# Designing a minibinder against a Chitinibacteraceae hydrogenase maturation protease

Target sequence: MSFTHDLAQIFSRPTQIVGIGNPLRSDDGVGCYIADTLAQQLPSGSPHAALNVEDVIENHVFALASGPAEHILLVDAISGSGQTPGSLVLGKLRELETGGGYSTHKLALSMAAQLLEQQGKQVYLLGISAHNIDFGLQMEPAIQDSAATVIDLLCQHAGRSH

Starting binder sequence: HKLTKKEKKKKYKKLVKNLKPLVKRLAKFRGVEDDVIELMLEFIEEFSKASKEKQKKVLDKYLKKLPKRLKVFIEGIANFLAAFS

All structures and binding effects described here are computed predictions rather than measurements.

## 1. Arg25Lys + Phe84Leu

Benchmarked against the starting sequence, the Arg25Lys + Phe84Leu design ranks lower for predicted binding. The binder keeps a positive charge in helix 1 and trades an aromatic ring for a branched side chain in helix 4. Neither sequence docks reliably, so no contacts can explain the decline. The starting binder remains the parent sequence, on which the next mutations are made.

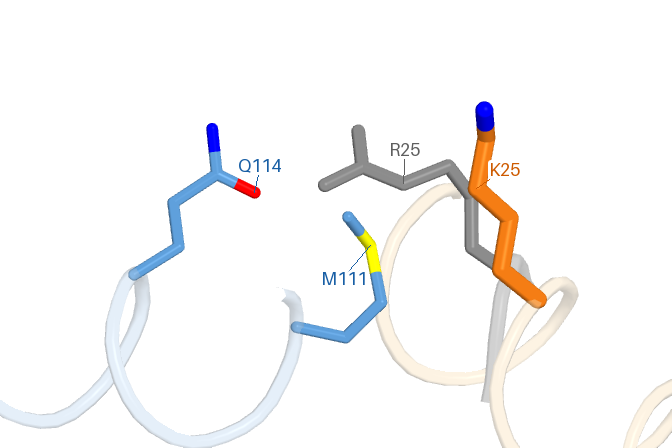
Arg25Lys near target Met111 and Gln114, with the old side chain in gray, the new one in orange and target residues in blue. Throughout, dashed lines are the polar contacts of just the one model drawn; some don't hold up in repeat predictions, and the text doesn't count them.

## 2. Val23Tyr

The Val23Tyr design behaves as a weaker binder in the model. A bulky aromatic side chain replaces a compact one in helix 1, and the placement on the target stays uncertain. Tyrosine may be too large here, but there are no dependable contacts to confirm that. Val23 stays.

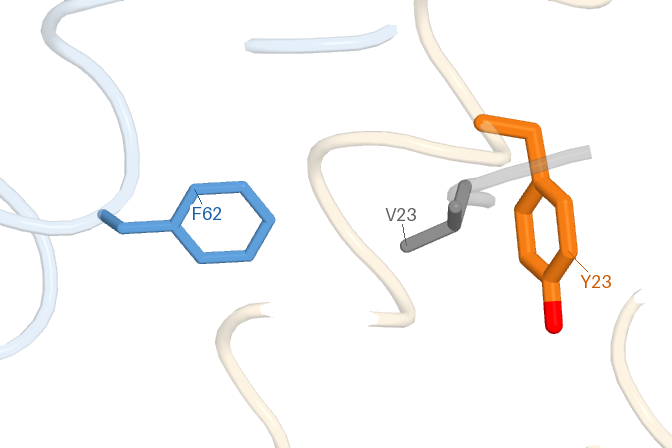
Val23Tyr beside target Phe62.

## 3. Phe84Met

Predicted affinity for the Phe84Met design goes up. The binder now docks in a well-defined position, with Met84, at the end of helix 4, resting against target Ser66. Flexible, unbranched methionine may settle there more easily than a rigid ring. This lone mutation accounts for the gain, and the design becomes the parent sequence.

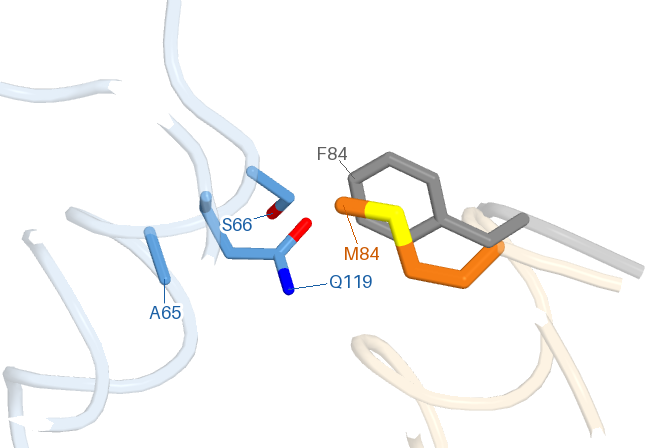
Phe84Met with target Ala65, Ser66 and Gln119.

## 4. Arg25Met + Leu26Met + Val72Lys

Compared with the parent sequence, the Arg25Met + Leu26Met + Val72Lys design ranks far higher for predicted binding. The clearest change is at position 26, in helix 1. Leucine touches target Ala108 and Met111, whereas methionine gives up Ala108 and extends across Glu58, Val61, Phe62, Met111 and Ala112. Its longer reach appears to bridge two helical stretches of the target over a largely nonpolar surface.

Met25 keeps arginine's contact with target Met111 but loses the hydrogen bond to Gln114. In helix 4, Lys72 lies against target Asn59, as valine does. Met26 is the most plausible contributor, although the three effects cannot be separated. All three mutations carry forward.

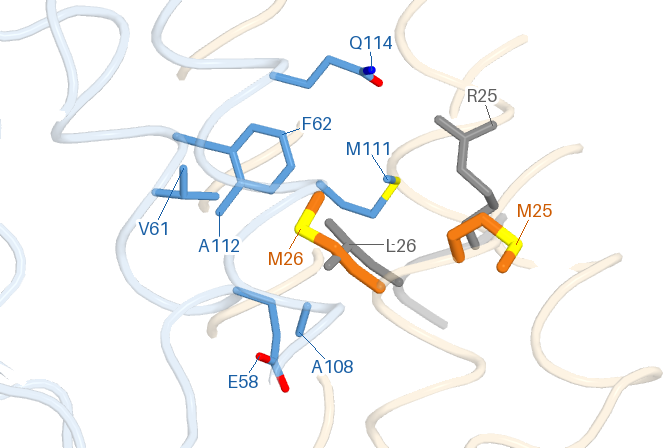
Leu26Met and Arg25Met among target Glu58, Val61, Phe62, Ala108, Met111, Ala112 and Gln114.

## 5. Phe29His + Ser85Gln

The Phe29His + Ser85Gln design is modelled as an improved binder. In helix 1, the smaller and more polar His29 keeps phenylalanine's contacts with target Leu107 and Ala108 but no longer reaches Met111. The binder's last residue, at position 85, has no lasting hold on the target before or after. The contacts do not explain the gain, but both mutations join the parent sequence.

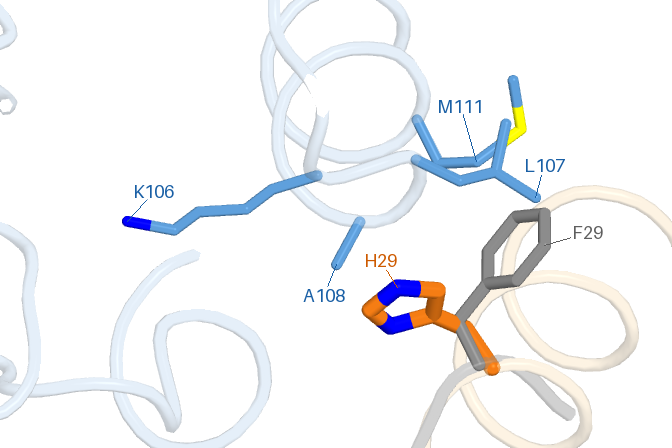
Phe29His near target Lys106, Leu107, Ala108 and Met111.

## 6. Lys20Leu + Met26Phe + His29Met

Predicted affinity for the Lys20Leu + Met26Phe + His29Met design goes down. All three sites lie in helix 1, and position 20 stays clear of the target. Met29 adds a contact with target Met111. Phe26 picks up target Ala108 and Ala112 but loses Phe62, which binder Val23 also stops touching. A rigid ring at position 26 may shift the helix, suggesting that fit matters more than added nonpolar surface. The parent sequence is kept.

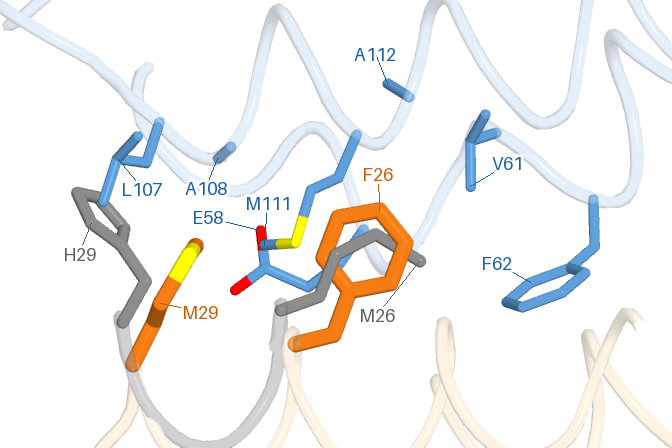
Met26Phe and His29Met with target Glu58, Val61, Phe62, Leu107, Ala108, Met111 and Ala112.

## 7. Arg30Glu + Phe80Leu

Against the parent sequence, the Arg30Glu + Phe80Leu design ranks far lower for predicted binding, and it no longer docks reliably. In the parent, Arg30 of helix 1 lies along target Glu58, forms a salt bridge with it and donates a hydrogen bond to Asn59. Glutamate would put like charges together. Phe80 of helix 4 spans target Phe62, Ala65, Leu115 and Gln119, a patch that leucine may be too small to cover. Either change could cause the drop, and neither is retained.

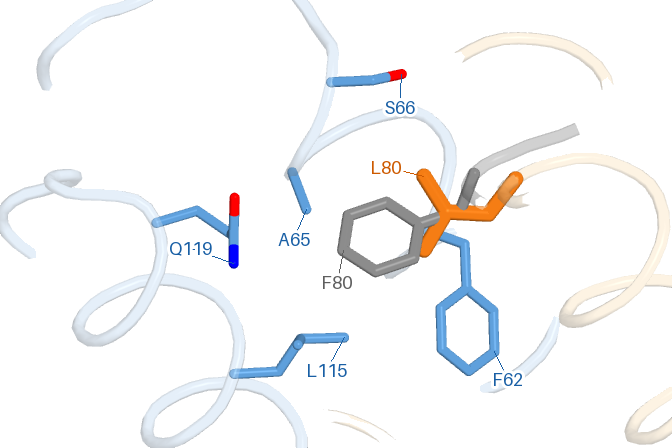
Phe80Leu with target Phe62, Ala65, Ser66, Leu115 and Gln119.

## 8. Met26Trp + Lys72Gln

The Met26Trp + Lys72Gln design behaves as a severely compromised binder in the prediction. Gln72 preserves the contact with target Asn59. Trp26 keeps methionine's partners and adds target Ala108 and Ala112, but its neighbors lose ground: binder Val23 leaves target Phe62, and binder Arg30 loses its close packing with Glu58 and its hydrogen bond to Asn59. As in design 6, a large ring seems to dislodge nearby parts of helix 1. The parent sequence stands.

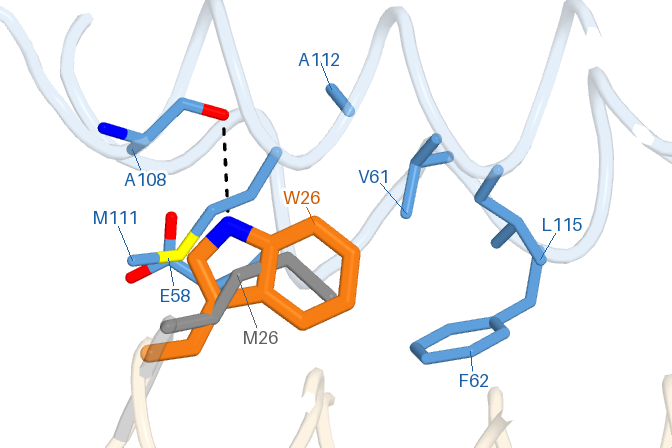
Met26Trp among target Glu58, Val61, Phe62, Ala108, Met111, Ala112 and Leu115.

## 9. Met25Phe + Phe80Lys

Predicted affinity for the Met25Phe + Phe80Lys design falls steeply, and its placement becomes uncertain. A ring replaces the flexible binder side chain that meets target Met111. Meanwhile, lysine brings a charge to the mostly nonpolar patch around target Phe62 and Leu115, where shedding water would be costly. That is the likelier cause, though Phe25 may contribute. Both mutations are dropped.

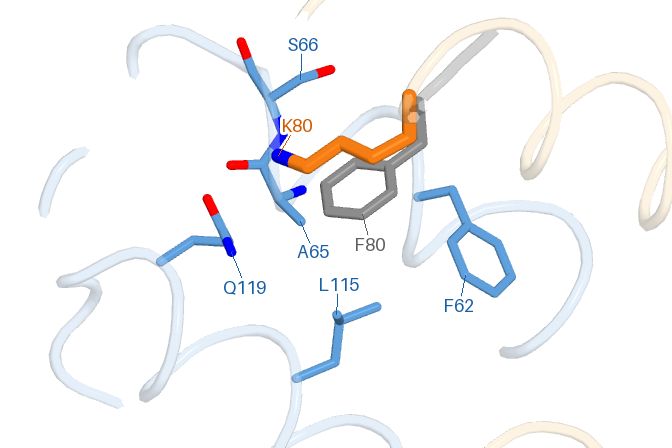
Phe80Lys laid onto the parent's pose, with target Phe62, Ala65, Ser66, Leu115 and Gln119.

## 10. Asn18Asp + Leu19Lys + Phe80Asp

Benchmarked against the parent sequence, the Asn18Asp + Leu19Lys + Phe80Asp design ranks far lower for predicted binding, with no dependable docking. In the parent's helix 1, Asn18 only grazes target Gln118, but Leu19 sits against target Phe62, as does Phe80 from helix 4. Charging both of these nonpolar binder residues probably removes much of the cover for that ring. The parent sequence is unchanged.

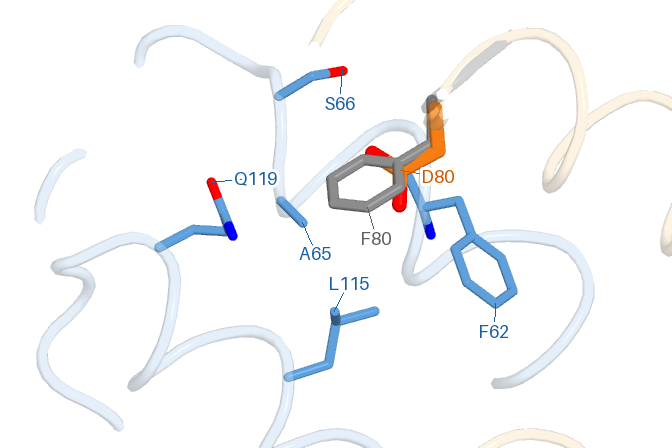
Phe80Asp laid onto the parent's pose, with target Phe62, Ala65, Ser66, Leu115 and Gln119.

## 11. Leu22Ile + Ala83Lys

The Leu22Ile + Ala83Lys design is modelled as a stronger binder. In helix 1, isoleucine meets the same target residues as leucine: Met111, Gln114 and Leu115. In helix 4, Ala83 only brushes target Ser66, whereas the longer Lys83 lies against it and hydrogen bonds to its backbone. That bond is an appealing explanation, but a closer fit from Ile22 could also help. This design becomes the parent sequence.

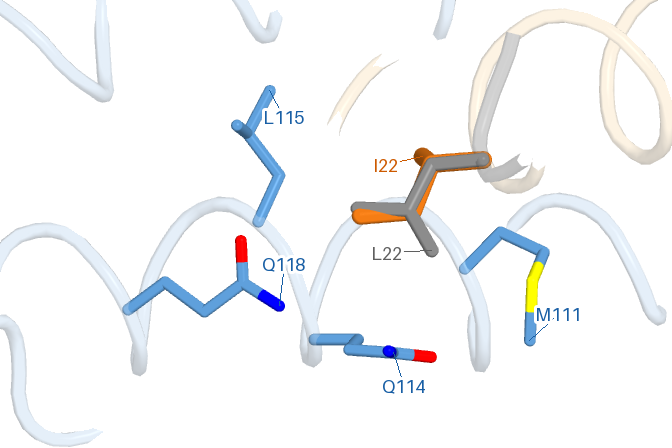
Leu22Ile with target Met111, Gln114, Leu115 and Gln118.

## 12. Leu19Val + Glu42Gln

Predicted affinity for the Leu19Val + Glu42Gln design stays about the same. Valine is shorter than leucine but still reaches target Phe62, so binder position 19 seems to tolerate a smaller nonpolar side chain. Position 42, in helix 2, makes no persistent target contact in either form. The parent sequence is retained.

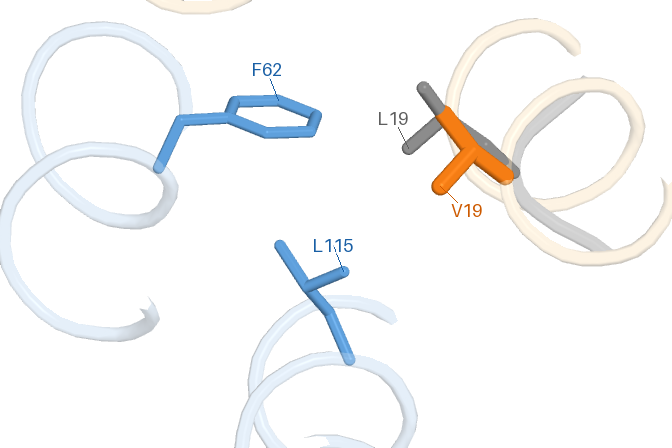
Leu19Val near target Phe62 and Leu115.

## 13. Glu38Asp + Glu45Asp + Lys56Gln

Compared with the parent sequence, the Glu38Asp + Glu45Asp + Lys56Gln design ranks about equally for predicted binding. Two acidic side chains shorten in helix 2, and helix 3 loses a positive charge. None of these sites engages the target consistently before or after, which fits the neutral result. The mutations are not carried forward.

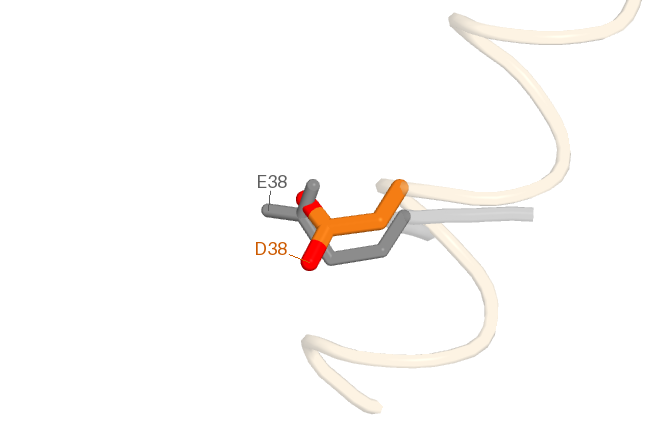
Glu38Asp, with no target residue close enough to be drawn.

## 14. Lys10Ala + Glu33Lys + Arg69Tyr

The Lys10Ala + Glu33Lys + Arg69Tyr design behaves in the model much like the parent sequence. The mutations fall in helix 1, the following loop and helix 4, and neither the old nor the new residues make stable target contacts. Even a charge reversal seems to be tolerated away from the interface. The parent stays in place.

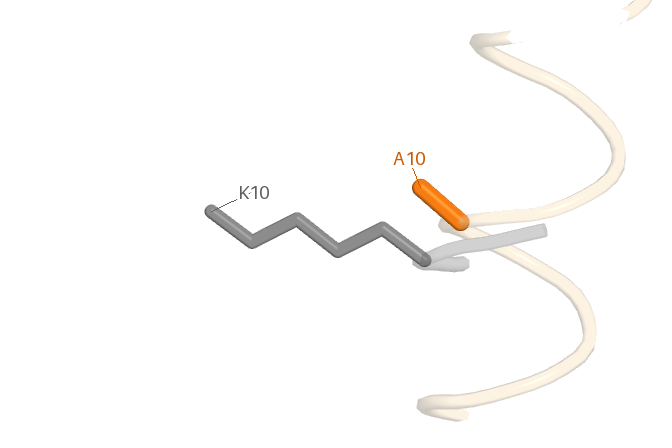
Lys10Ala, with no target residue near enough to be shown.

## 15. Leu15Gln + Ile22Lys + His29Tyr

Predicted affinity for the Leu15Gln + Ile22Lys + His29Tyr design drops sharply. Along helix 1, position 15 still just skims target Gln119, and Tyr29 keeps histidine's contacts with target Leu107 and Ala108. Lys22 retains isoleucine's partners and adds a hydrogen bond to target Gln118, but it places a charge beside nonpolar Met111 and Leu115.

Elsewhere, binder Met26 gains target Ala112, while binder Val23 loses target Phe62 and binder Phe73 loses its backbone hydrogen bond to target Asn59. The binder appears to shift, perhaps to accommodate the lysine, though any of the three mutations could be responsible. None is kept.

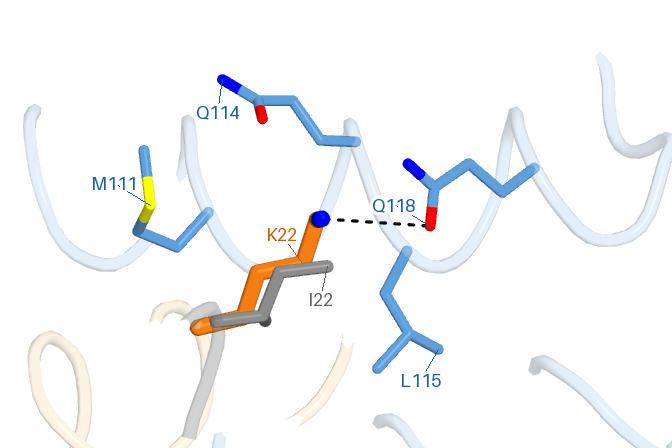
Ile22Lys with target Met111, Gln114, Leu115 and Gln118.

## 16. Met26Leu + Arg30Trp

Against the parent sequence, the Met26Leu + Arg30Trp design ranks far lower for predicted binding. Leu26 touches only target Met111, giving up Glu58, Val61 and Phe62. Trp30 lies against target Glu58 but cannot form the salt bridge, and the hydrogen bond to Asn59 disappears. Binder His29 gains target Met111, but binder Ile22 loses it, and binder Phe80 loses target Leu115. The result echoes design 4 in pointing to methionine's reach, although losing arginine may matter as much. Both mutations are discarded.

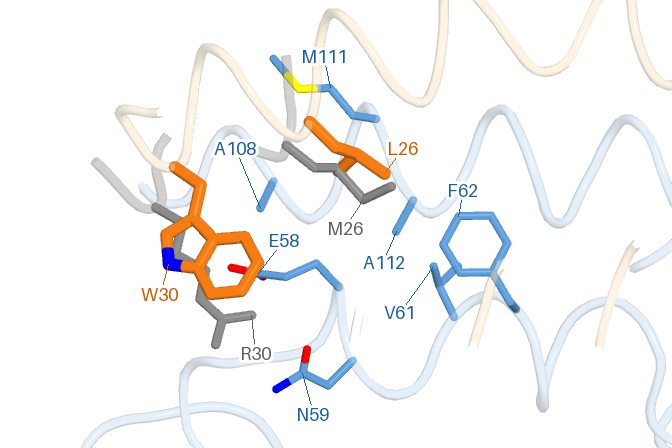
Met26Leu and Arg30Trp with target Glu58, Asn59, Val61, Phe62, Ala108, Met111 and Ala112.

## 17. Leu15Phe + Phe73Gln + Phe80Tyr

The Leu15Phe + Phe73Gln + Phe80Tyr design is modelled as a much weaker binder, without a well-defined placement. In the parent, Leu15 has only a marginal contact with target Gln119. Phe73, in helix 4, covers target Glu58 and Phe62 while its backbone hydrogen bonds to Asn59, and Phe80 spans target Phe62, Ala65, Ser66, Leu115 and Gln119. Glutamine removes one ring, and tyrosine adds a hydroxyl to the other that may find no partner. The individual effects are unresolved, and the parent sequence is kept.

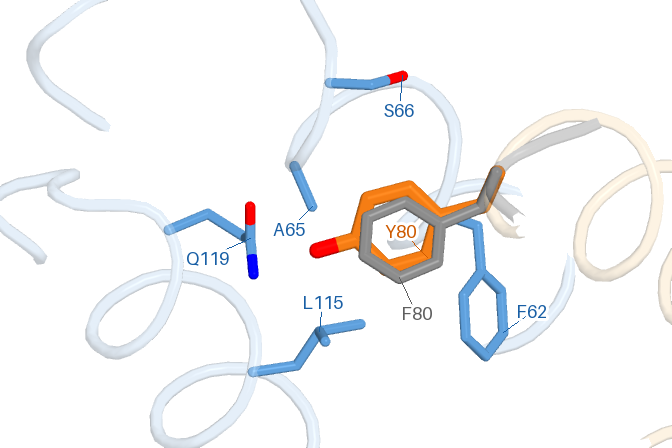
Phe80Tyr laid onto the parent's pose, with target Phe62, Ala65, Ser66, Leu115 and Gln119.

## The best design and what the target favors

Design 11 is the best overall, with a confidently modelled interface and far stronger predicted binding than the starting sequence. It carries Leu22Ile + Arg25Met + Leu26Met + Phe29His + Val72Lys + Ala83Lys + Phe84Met + Ser85Gln.

Final binder sequence: HKLTKKEKKKKYKKLVKNLKPIVKMMAKHRGVEDDVIELMLEFIEEFSKASKEKQKKVLDKYLKKLPKRLKKFIEGIANFLAKMQ

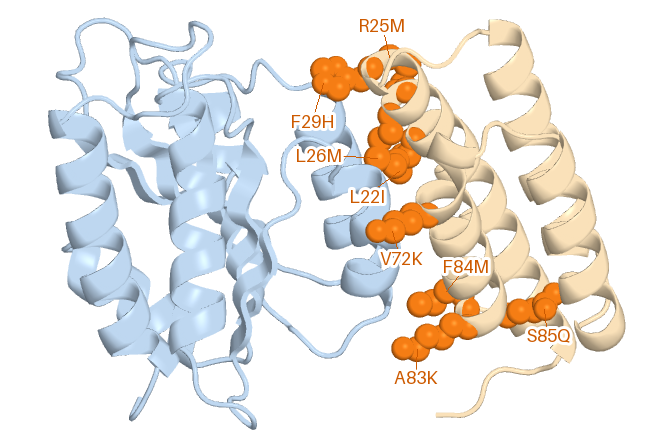
The final complex, with the target in pale blue, the binder in pale orange and side chains that differ from the start as orange spheres.

The predictions favor nonpolar side chains from binder helices 1 and 4 over the surface around target Phe62, Met111 and Leu115. Binder Leu19, Val23, Met26, Phe73, Ile77 and Phe80 all converge on target Phe62, while binder Ile22 and Met25 cover target Met111. Position 26 appears to need methionine's flexible reach, position 19 accepts leucine or valine, and positions 73 and 80 are best left as phenylalanine. Toward the edges, the favored binder residues are His29 against target Leu107 and Ala108, and Met84 against target Ser66.

The predictions also favor long, positively charged side chains where polar partners are available: binder Arg30 with target Glu58 and Asn59, binder Lys72 beside target Asn59, and binder Lys83 at the backbone of target Ser66. The changes tried in helices 2 and 3 make little predicted difference.

The models argue against large rings at binder positions 23 and 26, charges at 19, 22 and 80, and any of the replacements tried for Arg30 or Phe80. Most of these warnings come from combined mutations, so they are inferences about individual residues. Across the designs, an added contact tends to accompany weaker predicted binding when neighboring residues lose theirs.